# Designing a minibinder against a Chromatiaceae DUF4351 domain-containing protein

Target sequence: MIRLPAGLEADFRQELYAFEEQQHMPYVTTVEQAGIQKGLQQGEATILLRQLSTKFGAEAAEQYRTRIESAEPQQLEQWSERILSAETPETIFH

Starting binder: SNNPEEEEAVRIVRSYLRRLARILILAIEVGENLEEILRLHVPQMMRVVASVAGNEEARRMLREIIRIAKEVIDGGDPEEAKRRLRRIARS

In silico complex, binder last:
Amino acid sequence: MIRLPAGLEADFRQELYAFEEQQHMPYVTTVEQAGIQKGLQQGEATILLRQLSTKFGAEAAEQYRTRIESAEPQQLEQWSERILSAETPETIFH
Amino acid sequence: SNNPEEEEAVRIVRSYLRRLARILILAIEVGENLEEILRLHVPQMMRVVASVAGNEEARRMLREIIRIAKEVIDGGDPEEAKRRLRRIARS
Repeated sequence: MIRLPAGLEADFRQELYAFEEQQHMPYVTTVEQAGIQKGLQQGEATILLRQLSTKFGAEAAEQYRTRIESAEPQQLEQWSERILSAETPETIFH
Repeated sequence: SNNPEEEEAVRIVRSYLRRLARILILAIEVGENLEEILRLHVPQMMRVVASVAGNEEARRMLREIIRIAKEVIDGGDPEEAKRRLRRIARS
């Protein structure tokens, strides 16, 4: 059984129970799935920008902000991996 | 399952899980609050994983992602966690 932080377990007990008992949850609509994907993409872009700022400074983060926020999923994936070992911003976005 | 729509749904859900793993890798790097990231994404992810047929591997991925994040929250080695999350993100 998954152990979540205590506050999260209390807030989402029904979801946790269904998940652990392998119950089939109600169908997630196409609109809801699109919202989930958008939220994950925005989360990845946001944290990538924070890492870019941490590693190379706020100016670098602002230079690439629009490209990161408008990137396709595969591009964000590639950049998220490159930044972990990059020595310059240019090597990330090449 | 032999249903192409179900197979596509599972593939999409697994792509979401890979993205969540990447978000956590970067969050650990910058010292972001992992509990807030889990609160934002995990309940939705549990719902979407549970909503698709043939979700056994997706369930395993999400369980491992949560386990790794919880270990870091509890003081575990962040470098080991990032390595394990990277393996998931590349699966």

All structures and binding outcomes here are computed predictions, not measurements.

## 1. R90I

Binder Arg90, in helix 4, forms a salt bridge with target Glu81. What does isoleucine do here?

Result: The variant scores level with the baseline and is set aside. Ile90 makes no lasting contact, while binder Glu36 pairs with target Arg50. The original bridge appears dispensable.

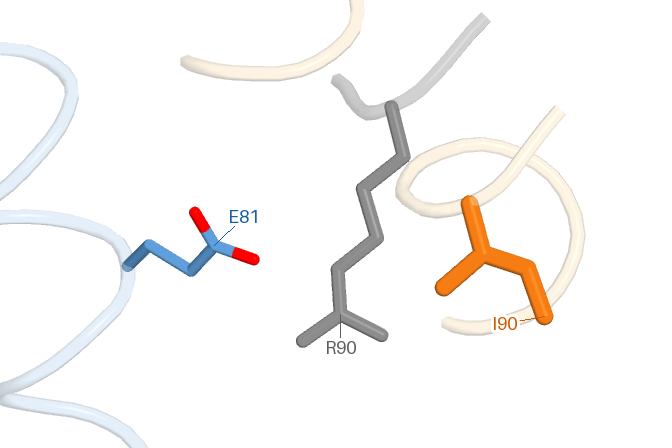
R90I near target Glu81, with the old side chain gray, the new one orange and target residues blue. Only one of the repeated predictions is pictured each time, with dashes for its possible hydrogen bonds; some don't hold up in repeat predictions, and the text doesn't count them.

## 2. E29Q

In binder helix 1, Glu29 rests against target Gln51 and Leu84. Does its charge matter?

Result: Glutamine scores about the same, and Glu29 stays. Gln29 still touches target Gln51, suggesting that this contact needs no charge.

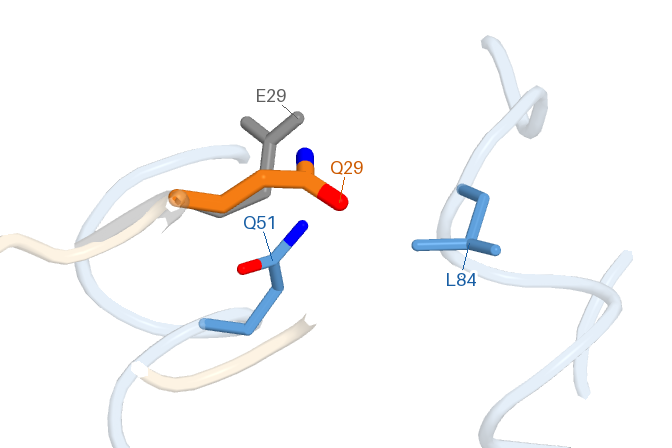
E29Q beside target Gln51 and Leu84.

## 3. N55D+K70R

Binder loop residue Asn55 has no regular partner, while Lys70 in helix 3 touches target Arg3, Leu4 and Pro5. How do these swaps fare?

Result: The pair scores on a par with the baseline and is dropped. Asp55 remains unengaged, and Arg70 keeps similar packing despite lying near the like charge of target Arg3.

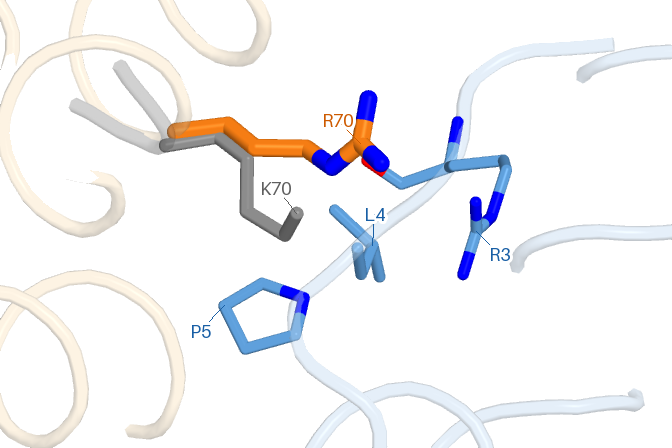
K70R with target Arg3, Leu4 and Pro5.

## 4. R19W+Q44R

Binder Arg19 (helix 1) pairs with target Glu44 and touches Leu40, Gln41 and Pro73. Binder Gln44 (helix 2) meets target Ile36. What follows when both change?

Result: The variant scores far below the baseline, with no reliable placement on the target. Tryptophan's bulk or a charge beside nonpolar target Ile36 could be responsible.

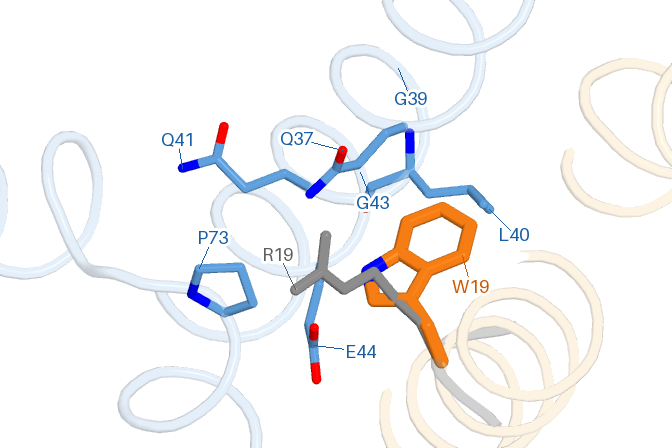
R19W overlaid on the earlier pose, near target Leu40, Gln41, Glu44 and Pro73.

## 5. E32R+R59M

Binder loop residue Glu32 touches target Ile47 and pairs with Arg50. Binder Arg59 (helix 3) contacts target Gln22 and hydrogen-bonds to the backbone of Phe19. How does replacing both turn out?

Result: It scores far below the baseline, and the binding geometry is uncertain. Arg32 may repel target Arg50, and methionine's side chain cannot donate the hydrogen bond.

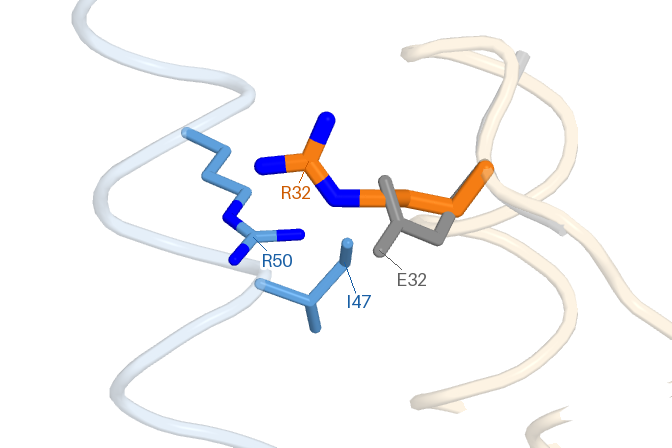
E32R overlaid on the earlier pose, beside target Ile47 and Arg50.

## 6. L20E+E32R

Binder Leu20 (helix 1) grazes target Leu40, and binder Glu32 pairs with target Arg50. What does this combination do?

Result: The design scores below the baseline, without a dependable pose. Charge repulsion is again plausible, though glutamate at a hydrophobic position could also unsettle the binder.

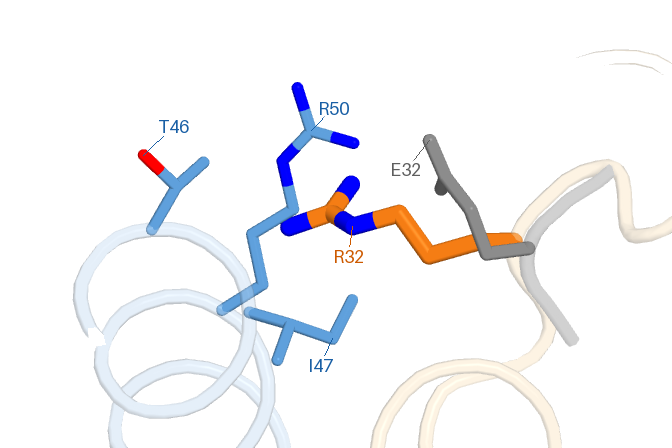
E32R overlaid on the earlier pose, with target Thr46, Ile47 and Arg50.

## 7. L20P+R39L

Binder Leu20 lies just within reach of target Leu40. Binder Arg39 (helix 2) touches target Leu8 and bridges to Asp11. How do proline and leucine compare?

Result: Together they score below the baseline, leaving the complex poorly defined. Proline may distort helix 1, and leucine cannot form the salt bridge.

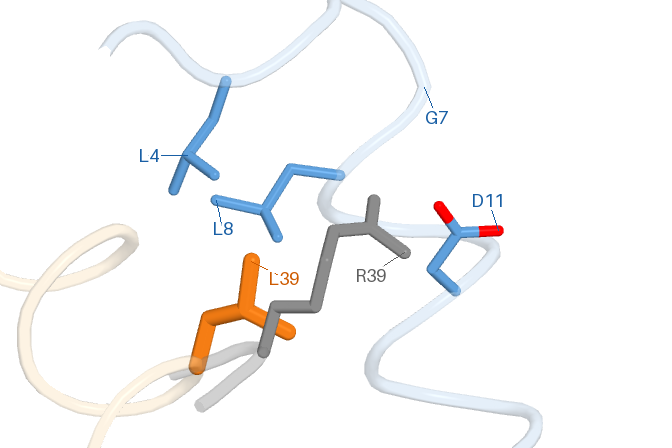
R39L near target Leu8 and Asp11.

## 8. R59W+I66L

In binder helix 3, Arg59 contacts target Phe19 and Gln22, and Ile66 meets target Ile2 and Leu4. What is the effect of swapping both?

Result: This variant scores below the baseline and finds no convincing pose. Losing arginine's hydrogen bond or changing the branching at position 66 may spoil the fit.

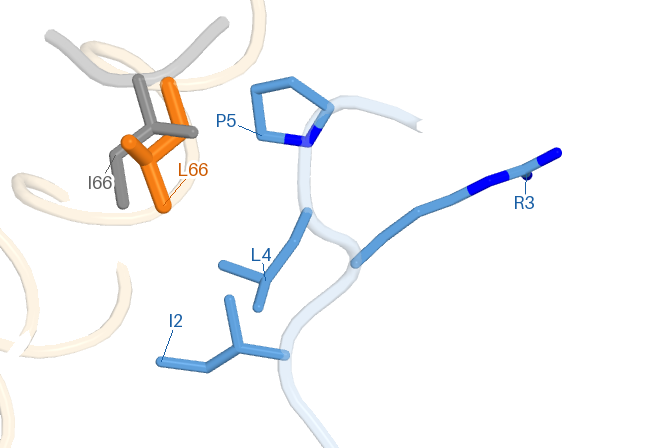
I66L beside target Ile2, Arg3, Leu4 and Pro5.

## 9. V30H+R47F

Binder Val30 (helix 1) touches target Gln51, and binder Arg47 (helix 2) pairs with target Glu32. What happens with rings at both positions?

Result: The pair scores below the baseline, and its contacts are unresolved. Phenylalanine gives up a salt bridge, while histidine may fit valine's space poorly.

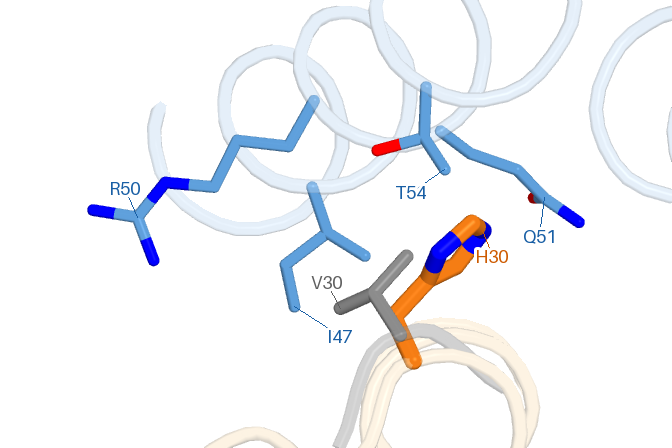
V30H among target Ile47, Arg50, Gln51 and Thr54.

## 10. A50M+R59F

Binder Ala50 (helix 2) shares a backbone hydrogen bond with target Met25, while binder Arg59 bonds to the backbone of target Phe19. How do large nonpolar replacements fare?

Result: They score far below the baseline, with no trustworthy pose. Methionine may crowd a close backbone approach, and phenylalanine cannot reproduce arginine's bond.

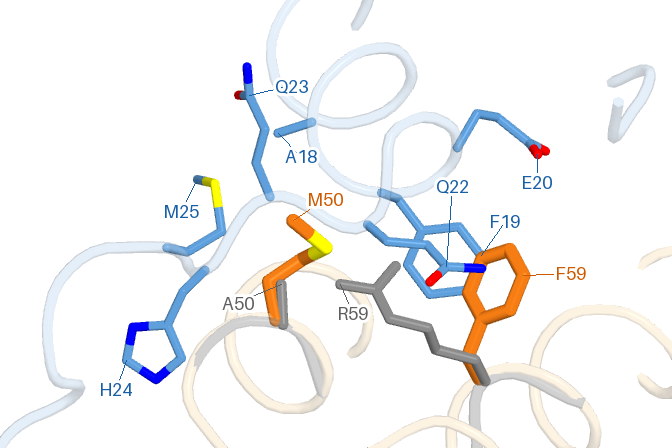
A50M+R59F overlaid on the earlier pose, near target Phe19, Gln22 and Met25.

## 11. H41D+R63E

Binder His41 (helix 2) rests on target Leu40. Binder Arg63 (helix 3) touches target Ile2 and Phe19 and pairs with Glu20. What do acidic residues do here?

Result: Far below the baseline is where this variant scores, its placement uncertain. Asp41 would bring charge to a nonpolar contact, and Glu63 may repel target Glu20.

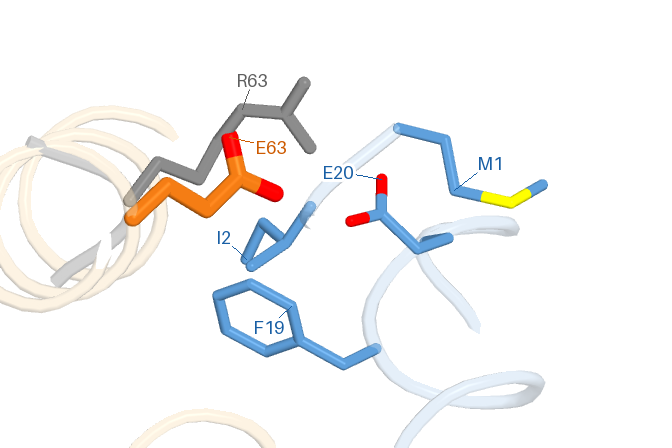
R63E overlaid on the earlier pose, with target Ile2, Phe19 and Glu20.

## 12. L38G+R39Q

In binder helix 2, Leu38 covers target Pro5 and Leu8, and Arg39 pairs with target Asp11. How do smaller side chains compare?

Result: The variant scores below the baseline and cannot be placed reliably. Glycine removes packing surface and may loosen the helix, while glutamine lacks the complementary charge.

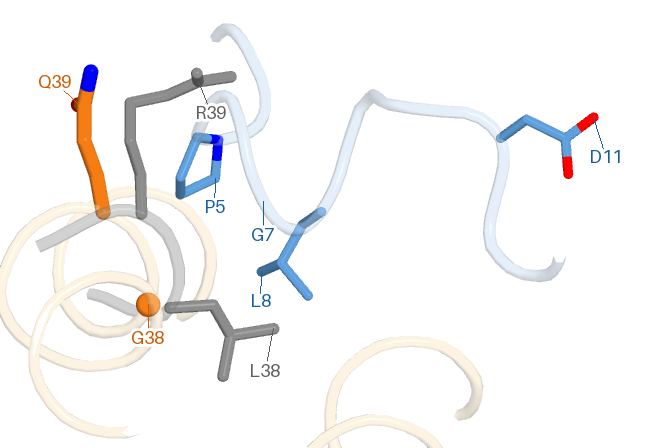
L38G+R39Q near target Pro5, Leu8 and Asp11.

## 13. E35M+R86V

Binder Glu35 (helix 2) touches target Pro5, and binder Arg86 (helix 4) brushes target Leu84. What comes of making both nonpolar?

Result: The variant scores above the baseline and replaces it. Neither new side chain holds a target contact, though binder Val42 and Met46 now reach target Phe12 and Glu15, respectively. The contacts do not reveal which swap helps, or why.

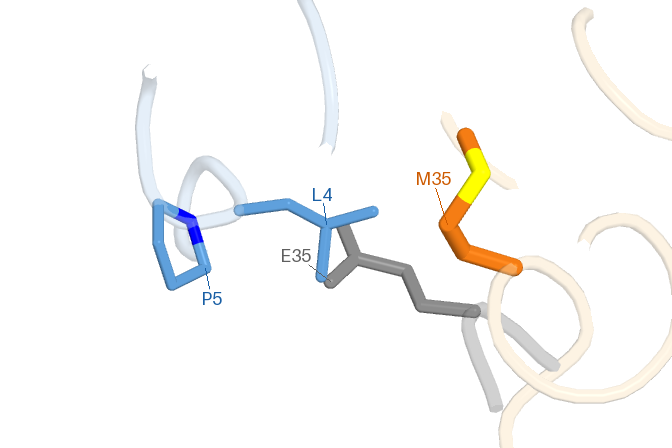
E35M beside target Leu4 and Pro5.

## 14. L62F

Binder Leu62, in helix 3, sits against target Phe19. What does an aromatic ring do here?

Result: This single swap scores far below the baseline, with no credible pose. Binder Met46 and Val49 also gather around target Phe19 in the starting complex, so there is probably little room for a ring.

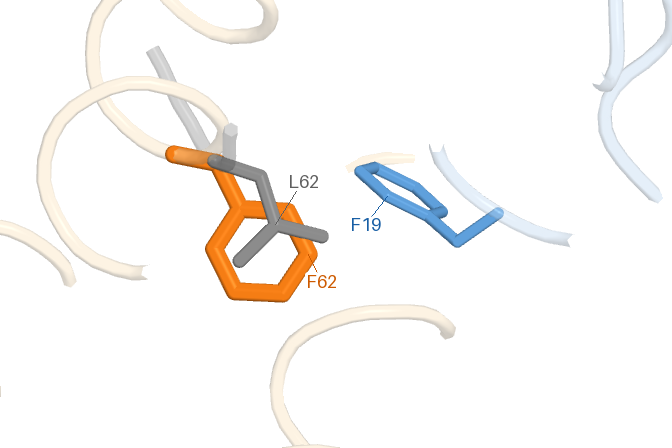
L62F next to target Phe19.

## 15. R47Q

In the current baseline, binder Arg47 only skims target Met25 and Val28. How does glutamine fare?

Result: Gln47 scores below the baseline despite settling against target Met25. Arginine's charge may suit nearby target Glu32, its partner in the starting complex, which would also fit the outcome of V30H+R47F.

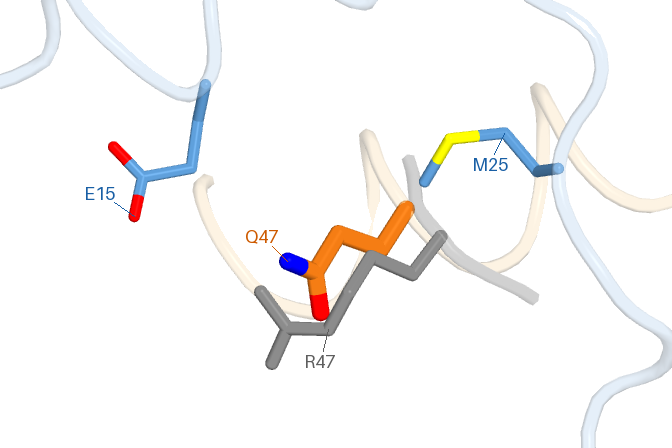
R47Q with target Glu15 and Met25.

## 16. V30P+M35E

Binder Val30 touches target Gln51, while binder Met35 has no steady partner. What happens when proline enters and glutamate returns?

Result: Scoring above the baseline, the pair is carried forward. Pro30 only grazes target Gln51, and Glu35 lightly meets target Pro5 and Leu8. Binder Glu32 gains a hydrogen bond to target Gln51, which may contribute, but neither swap is tested alone.

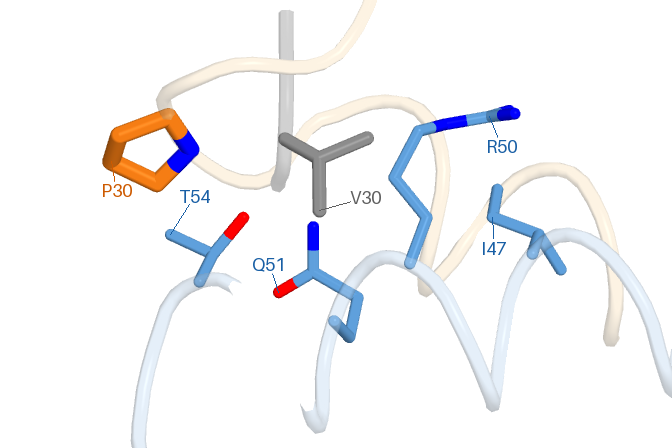
V30P among target Ile47, Arg50, Gln51 and Thr54.

## 17. R19A

Binder Arg19 lies against target Leu40 and Gln41 and bridges to Glu44. What does trimming it to alanine do?

Result: Alanine scores above the baseline and is kept. It hardly reaches target Leu40, but binder Arg22 and Leu26 gain packing against target Glu44 and Leu48, respectively. A small residue may let helix 1 seat better, consistent with the poor showing of the variant containing Trp19.

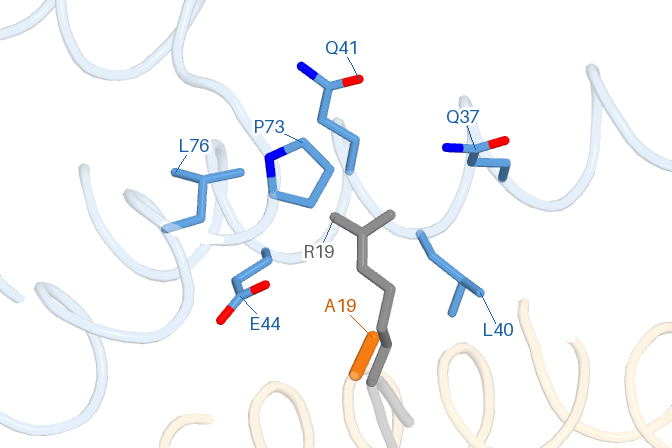
R19A near target Leu40, Gln41 and Glu44.

## 18. P30V

Binder Pro30 makes only glancing contact with target Gln51. How does restoring valine compare?

Result: The variant scores above the baseline and takes its place. Val30 again rests on target Gln51, binder Ala27 regains target Ile47, and binder Tyr16 hydrogen-bonds to target Gln33. Valine probably suits this helix end better, suggesting that the gain from V30P+M35E came from glutamate.

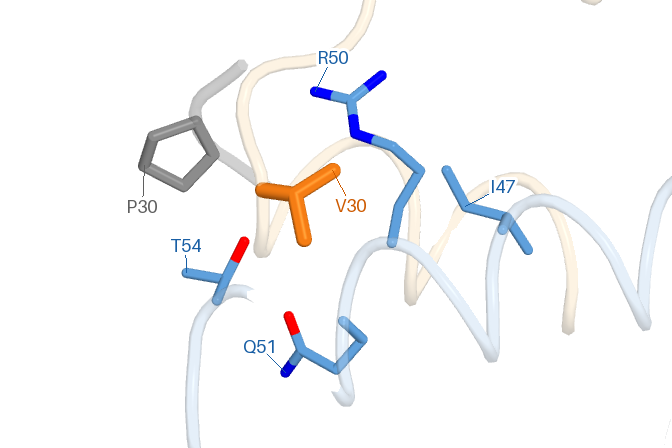
P30V with target Ile47, Arg50, Gln51 and Thr54.

## 19. P43R+S51R

In binder helix 2, Pro43 touches target Phe12, and Ser51 touches target Val28. What do arginines do at these positions?

Result: They score far below the baseline, even though Arg43 bridges to target Glu15 and Arg51 to target Glu32. Binder Tyr16 loses its hydrogen bond to target Gln33. The long side chains may disturb a close fit, but the contacts alone do not explain so large a drop.

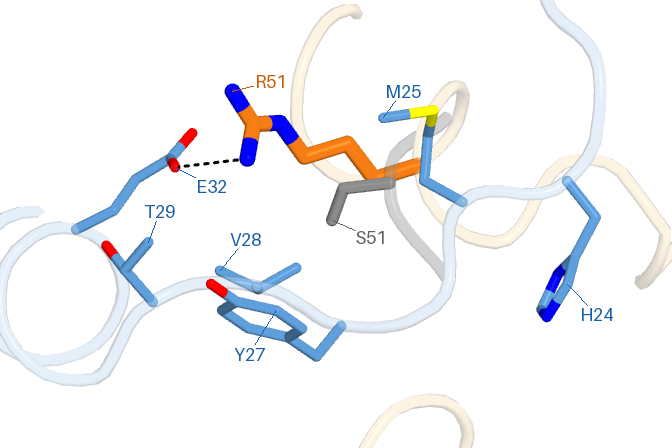
S51R near target Met25, Val28 and Glu32.

## The best design and what the target favors

The best design is variant 18, which scores far above the start and has a confidently predicted interface. With positions 30 and 35 restored, its net change is R19A+R86V.

Final binder: SNNPEEEEAVRIVRSYLRALARILILAIEVGENLEEILRLHVPQMMRVVASVAGNEEARRMLREIIRIAKEVIDGGDPEEAKRRLVRIARS

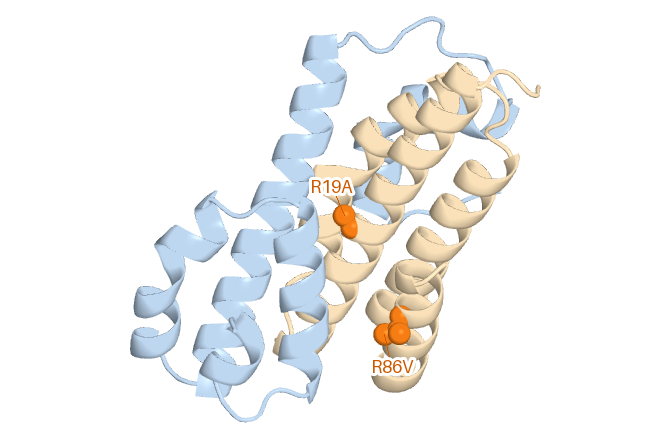
The final complex, with the target pale blue, the binder pale orange and the side chains changed by R19A+R86V as orange spheres.

The predictions favor a broad nonpolar interface. In binder helix 1, Tyr16, Ile23, Leu26 and Ala27 cover the target surface around Ile36, Leu40 and Ile47. In binder helices 2 and 3, Leu38, Pro43, Met46, Val49, Leu62 and Ile66 meet target Leu4, Leu8, Phe12 and Phe19. Single swaps favor alanine over arginine at binder position 19, valine over proline at 30, arginine over glutamine at 47 and leucine over phenylalanine at 62. Val86 is retained, but its contribution is never isolated.

Around this core, the predictions favor keeping binder Glu32 opposite target Arg50, binder Arg39 opposite target Asp11, and binder Arg59 and Arg63 beside target Phe19, although this evidence comes from paired swaps. With the same caveat, they disfavor charge reversals at binder positions 32 and 63 and long side chains at 43, 50 and 51. Close fit appears to matter more to predicted binding than extra salt bridges.